# Tuning an antibody Fv against ribosomal silencing factor RsfS

This Fv covered a mixed surface on the bacterial ribosomal silencing factor RsfS: a serine-bearing loop, a sheet with acidic and hydrophobic side chains, and a neighboring helical stretch. All structures and binding effects described here were computed, and confirming them would take experiments.

Target: MLMNDNPKKPVDGTPTTESTDEVAGPTASNEDLARAAVDETSEHLGSDIVLLDTRGISSFADFFVIVSGETDRHIESMADDISRRVRAMGVHITHREGSGRGGWVLLDFTGFVVHLFTREQRVRYGLEQLWSRATEIVRVQ

Starting Fv: VH: EVQLVESGGGLVQPGGSLRLSCAASGFTFSSYRMNWVRQAPGKGLEWVSWINSDGSSTYYADSVKGRFTISRDNAKNSLSLQMNSLRDEDTAVYYCARPRENSPFGGMDVWGQGTTVTVSS VL: DIQMTQSPSSVSASVGDRVTITCRASQGIYLALAWYQQKPGKAPKFLIYAADHLQSGVPSRFSGSGSGTDFTLTISSLQPEDFATYYCLQSNFRPATFGGGTKVEIK

Structure prediction before any mutation:
């Protein structure tokens, strides 16, 4: 997947300085960005994908994406692809933590966070149970 | 170097007010939620207040709710704590602290040196 | 509010000793637990996140373990610079809460 390699100067609701054939749009919302991350993981065969709305529940982000990967390499590949896709939508990662080898990778994009787990580590971390009161926006098996 | 520096502490009478500041540098301040944590003399750490990255949402410990106001100015990389109606039990060292990441697993990885607030008659 | 109960409140130990500090959450918090070291007059120093992940630059003699409600910080061979007070933190549930602290003292 290729995203725009020359990011325009997007600002909240402000048109870009580009005056030619491209139509400048508003900055994608955190929900839109999180849904794009869901799409990316689904396209790359991530499993048990969940998007949670944690507004009013979590002090950490408005949305959480949780996905299982098959192998260390699969998790790392999805993490790289998600980061690239979100960057192409104008948002840079704030923090990346963990590794596929450790069975947990966190991608922190400020307004939403992506957690990639092996199945075993997903159970140990229990993030879904910690936020069992959150609204589940999307689930893809 | 990631750094947080608090200022504005001092001696104040009960019922008085103080405004604490925290200057942030070395990181993209506007991407981070921020915390105030305090420590009374000889006591443990107590979380005081939290503010999200754009300042639109705040949360307070019950002990300070209604008296303290957390705010931020992302253009100046500055976090503030307005403390009103101060009480003897508000005497503490006040720290600003940055979370490691936006998850429950990361804790607060960067702390300032603290600023001392003393409330006494 | 989630109560974080640390024990012991203090421990006397010698250089080279193995020291174990416990932290119990009043509700299950899975792996959402951090550990801090604090010396007098200093800000807390971050040691461990996600219950068992060492922060960069923290000596390997420190380790964390546990999940759910019961957590342990272990110093495998105490060094002179390790005499300090140690705190656990949960920050998933509002308000964020610290344990009461465990002071590690020279025997």

Numbering runs sequentially along each chain. Antibody residues carry a VH or VL prefix, and all others belong to RsfS. Each variant was built on, and compared with, the best design so far, called the parent sequence.

## CDR-H3 and the adjoining VL surface

VH P104L made the modelled interaction much weaker. The CDR-H3 proline had rested against Phe60, Leu127 and Trp131, whereas the leucine variant could not be placed reliably. Leucine is also hydrophobic, so the site probably depended on proline's compact shape or its restraint of the loop.

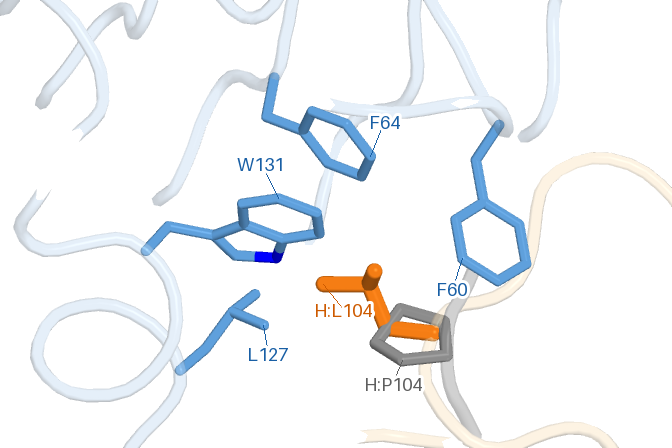
VH P104L, with the old side chain in gray, the new one in orange, and target Phe60, Phe64, Leu127 and Trp131 in blue. The close-ups each come from a single predicted structure, whose polar contacts are dashed; only those that persist from model to model count as bonds in the text.

With VL Y49N, predicted affinity fell sharply. This framework tyrosine had lain against Glu97 and hydrogen-bonded to it. The asparagine variant gave no dependable binding geometry, so the contacts could not establish the cause, and the parent sequence stayed.

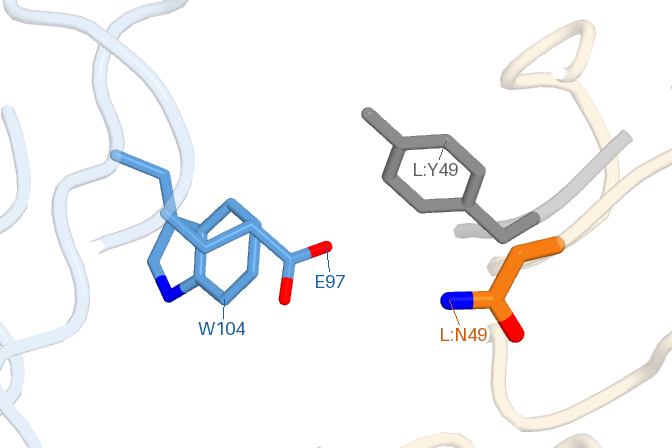
VL Y49N beside target Glu97 and Trp104.

VH N102I/VL L31M was disfavored by the calculation. VH Asn102 had touched Phe60 and made side-chain and backbone hydrogen bonds to Asp108. Isoleucine met Ala61, Asp108 and Val113 without those bonds, while VL Met31 kept leucine's contacts with Arg124 and Tyr125. Elsewhere, VH Tyr32 left Thr94 and VH Phe105 left His115. A nonpolar group against a carboxylate was a plausible cost, although neither change was tested alone.

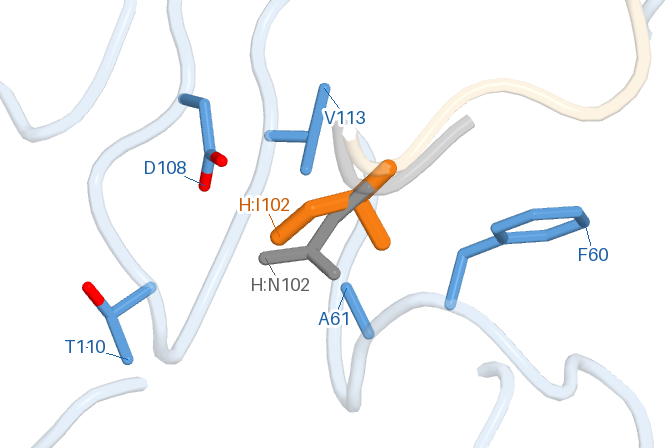
VH N102I among target Phe60, Ala61, Asp108 and Val113.

Predicted affinity rose with VH E101H/VL Y30N, which became the parent sequence. VH His101 kept glutamate's contacts with His95, Leu106 and Asp108 and also reached Glu97 and Trp104. In CDR-L1, tyrosine had spread across Tyr125, Gly126, Gln129 and Leu130; the smaller asparagine hydrogen-bonded to the backbone of Tyr125 and Gly126. Less repulsion near the target's acids, the new backbone bonds, or both may have outweighed losing the VH Phe105 contact with Leu130 and the VL Arg94 bond to Ser59.

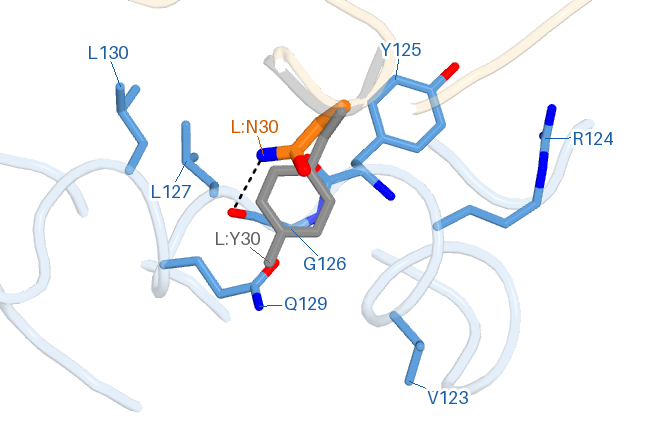
VL Y30N beside target Tyr125, Gly126, Gln129 and Leu130.

VL Y49P had a positive predicted effect and was carried forward. Proline gave up tyrosine's interactions with Glu97 and made no lasting target contact. VL Asn30 also lost packing against Gly126, as did VL Asn92 against Leu130, so the contacts did not explain the gain. The tyrosine's hydrogen bond was evidently dispensable in this background. Local backbone shape, or the different parent sequence, might explain why proline and asparagine fared so differently.

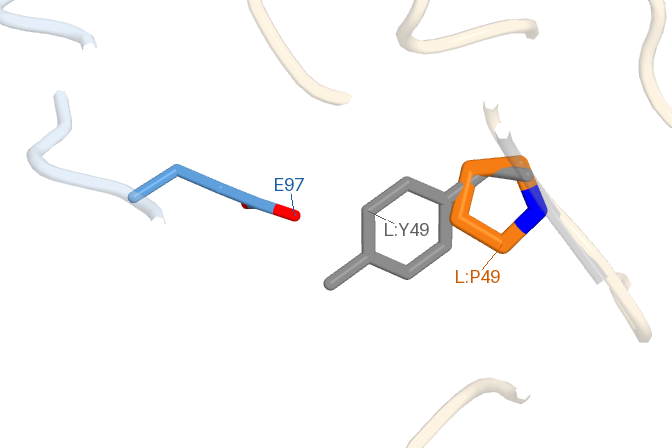
VL Y49P with target Glu97.

The modelled interaction got much weaker with VH H101T/VL N30Y. Threonine kept histidine's contacts with His95 and Leu106 and hydrogen-bonded to Asp108. The restored tyrosine covered its old patch but lacked asparagine's bonds to the Tyr125 and Gly126 backbone and, in this parent sequence, to Gln129. VH Phe105 and VL Asn92 regained Leu130, so added packing was no guarantee of improvement. Either change could have been responsible, and neither was kept.

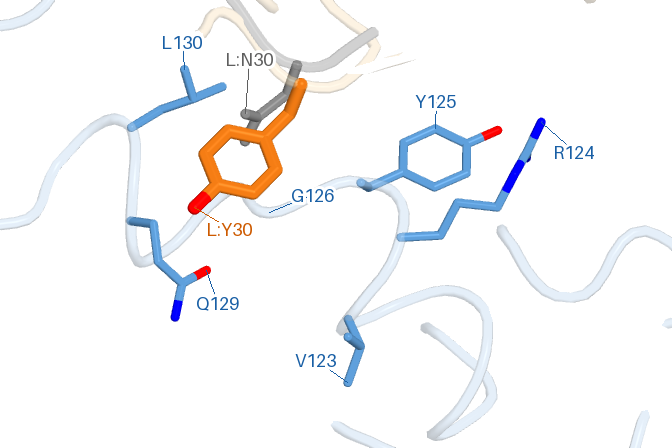
VL N30Y against target Tyr125, Gly126, Gln129 and Leu130.

## Around the rim

VH S31P/VL G28I left predicted affinity about the same and was not adopted. In CDR-H1, proline retained serine's contact with Thr94 and added Thr110. VL Ile28, like the glycine before it, only grazed Leu130, while VL Asn92 regained contact with that residue. Both changed positions seemed too peripheral to matter much, though opposing effects could have cancelled.

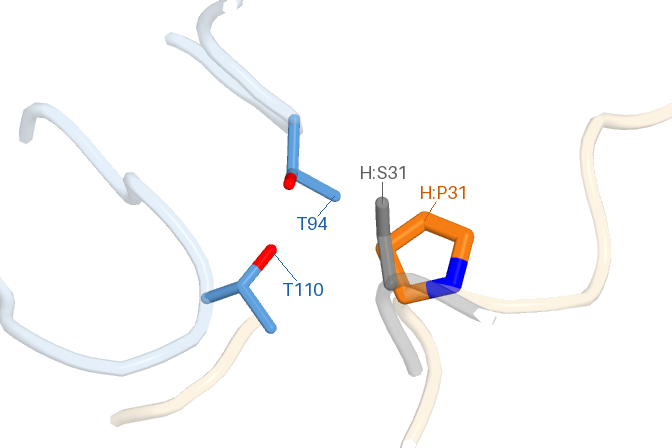
VH S31P next to target Thr94 and Thr110.

For VH R100T/VL R94H, the predicted effect was negative. VH Arg100 had formed a salt bridge with Glu97, and the short, neutral threonine found no stable partner. VL Arg94 had bonded to the Gly56 backbone and touched Ile57; histidine instead made a backbone-to-backbone bond with Ile57 and lay against Ser59. The Fv also shifted, giving VH Arg33 a salt bridge to Asp108 while VH His101 lost contact with that acid. Losing the Glu97 charge pair may have hurt, but the second change and the movement prevented a firm assignment.

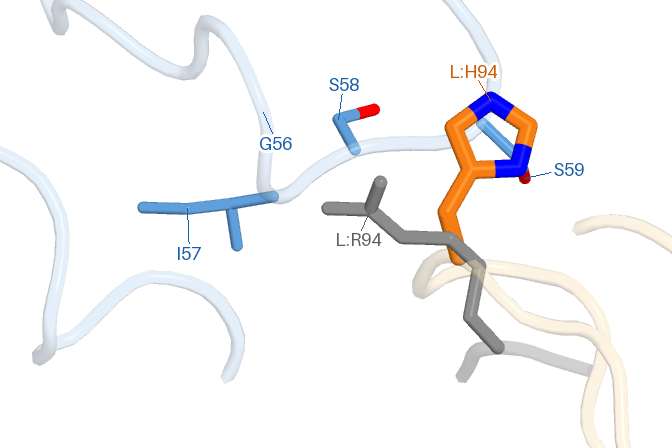
VL R94H along target Gly56, Ile57, Ser58 and Ser59.

VL I29V lowered predicted affinity. Isoleucine had only brushed Leu130, and valine made no persistent contact. The losses spread to neighbors: VL Asn30 lost its bond to the Tyr125 backbone, VL Asn92 its bond to Trp131, and VL Phe93 its contact with Leu130. This suggested that isoleucine's extra carbon helped hold CDR-L1 and CDR-L3 in position.

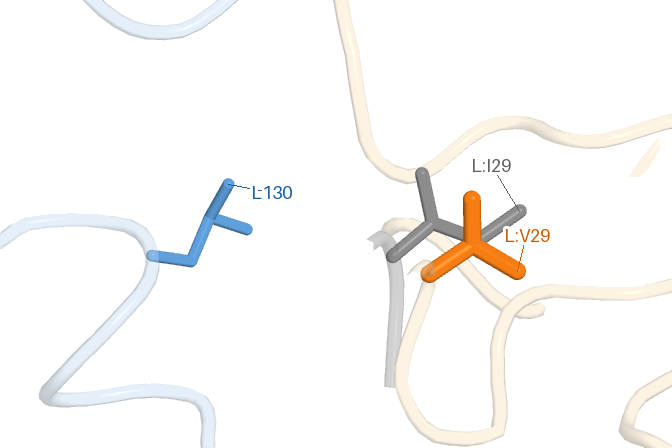
VL I29V near target Leu130.

## The CDR3 loops and the aromatic patch

The calculation strongly disfavored VH S103L. Serine had sat just within reach of Phe60, Leu106 and His115, and with leucine no trustworthy placement of the Fv emerged. Light contact need not mean spare room: a branched side chain may have crowded this site or distorted CDR-H3.

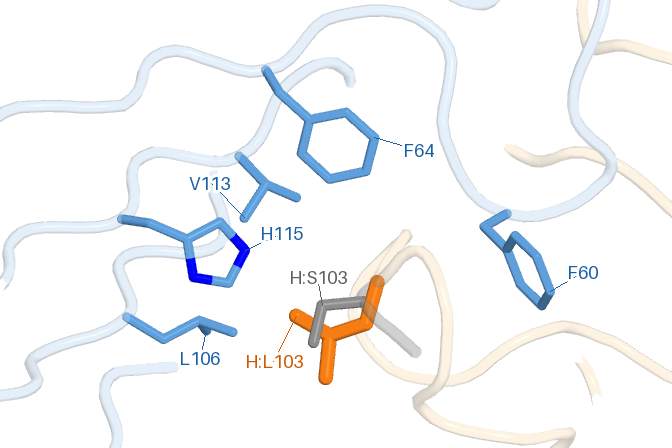
VH S103L amid target Phe60, Phe64, Leu106, Val113 and His115.

Predicted affinity dropped steeply with VH F105K. The phenyl ring had nestled against His115, Tyr125 and Leu127, whereas the lysine variant's binding mode was uncertain. Replacing a flat hydrophobic ring with a flexible cation probably sacrificed packing and put charge where it was hard to solvate.

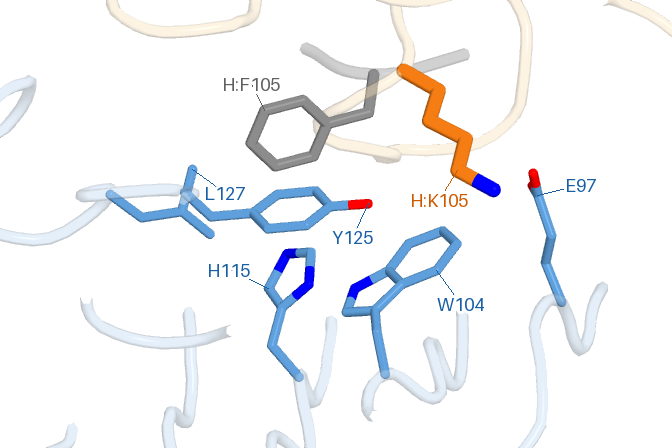
VH F105K with target Glu97, Trp104, His115, Tyr125 and Leu127.

VL N92V strengthened the modelled interaction and joined the parent sequence. Asparagine had hydrogen-bonded to Trp131. Valine bonded to that residue through its backbone and pressed its side chain against both Leu130 and Trp131, which likely suited these nonpolar neighbors better. Adjustments elsewhere may also have mattered: VH Ser103 gained a hydrogen bond to His115 and VH Arg100 reached His95, although VH Asn102 left Phe60 and VL Arg94 lost its bond to Gly56.

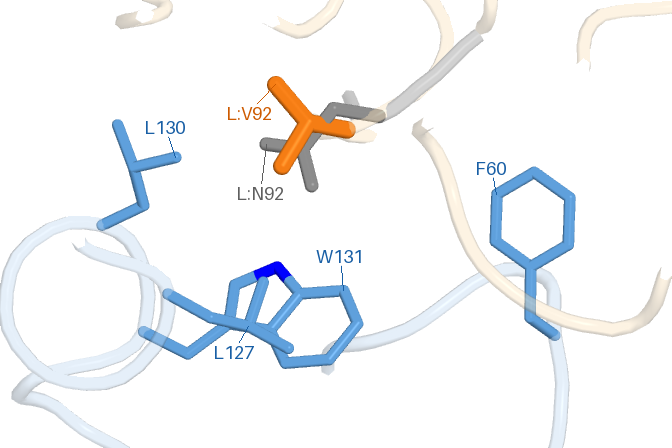
VL N92V beside target Phe60, Leu127, Leu130 and Trp131.

## The CDR-H1 and CDR-L2 edges

The predicted effect of VH S31N was roughly neutral, so serine stayed. Asparagine still touched Thr94 but lost the backbone hydrogen bond to Thr110, while VH Arg33 gained a salt bridge to Asp62. Together with the earlier proline variant, this suggested a tolerant position.

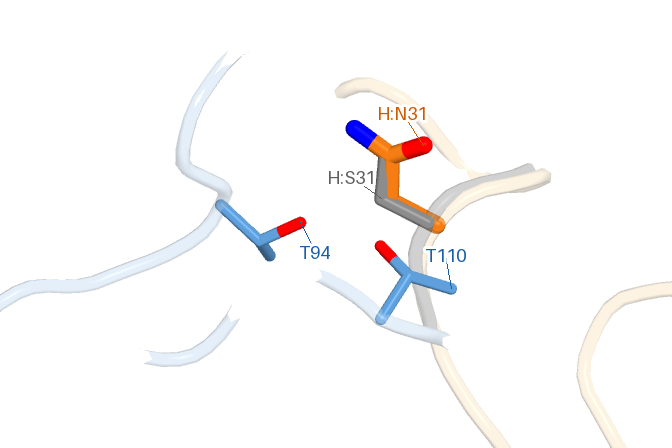
VH S31N with target Thr94 and Thr110.

With VL H53G, predicted affinity held about level, and the parent sequence was retained. Glycine lost histidine's hydrogen bond to Tyr125 and had no consistent target contact, while VH Asn102 picked up Ala61. The lost bond may have been worth little, as often happens when water can replace a polar partner.

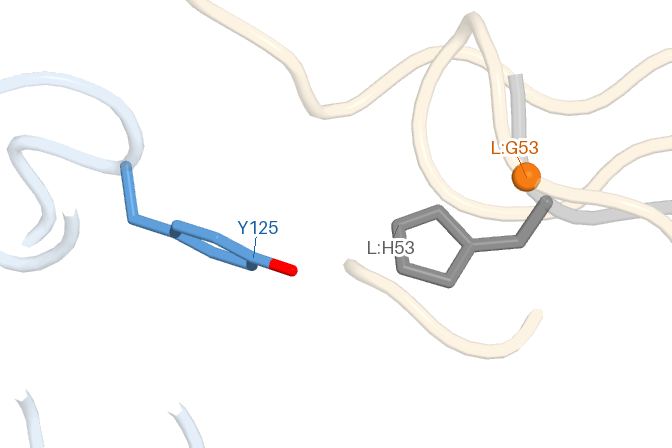
VL H53G near target Tyr125.

## The whole interface

The best design combined VH E101H with VL Y30N/Y49P/N92V. Its modelled interaction was much stronger than that of the starting Fv, and its interface was predicted with confidence.

Final Fv: VH: EVQLVESGGGLVQPGGSLRLSCAASGFTFSSYRMNWVRQAPGKGLEWVSWINSDGSSTYYADSVKGRFTISRDNAKNSLSLQMNSLRDEDTAVYYCARPRHNSPFGGMDVWGQGTTVTVSS VL: DIQMTQSPSSVSASVGDRVTITCRASQGINLALAWYQQKPGKAPKFLIPAADHLQSGVPSRFSGSGSGTDFTLTISSLQPEDFATYYCLQSVFRPATFGGGTKVEIK

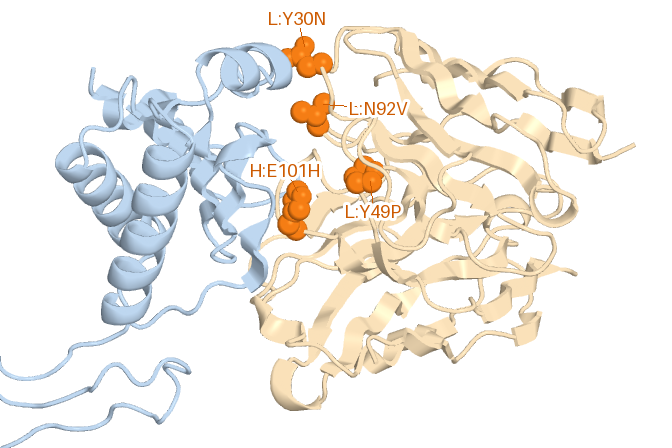
The final complex, with RsfS in pale blue, the Fv in pale orange, and side chains that differ from the start as orange spheres.

The predictions favored a closely fitted CDR-H3, with small VH Ser103, rigid VH Pro104 and aromatic VH Phe105 against the patch formed by Phe60, His115, Tyr125, Leu127 and Trp131. Toward the acidic part of the sheet, they favored cationic or neutral polar partners: VH Arg100 at Glu97, and VH His101 and VH Asn102 at Asp108. The evidence for those three came only from paired changes, as did that for VL Asn30 bonding to the backbone at Tyr125 and Gly126.

Elsewhere in VL, the calculation preferred compact, hydrophobic VL Val92 against Leu130 and Trp131, VL Ile29 as a likely loop support, and VL Pro49 for reasons the contacts left open. VH Ser31 and VL His53 appeared tolerant. The predictions argued against leucine in place of VH Ser103 or VH Pro104, lysine for VH Phe105, asparagine at VL position 49, trimming VL Ile29 and, more tentatively, removing the CDR-H3 polar partners of Glu97 and Asp108.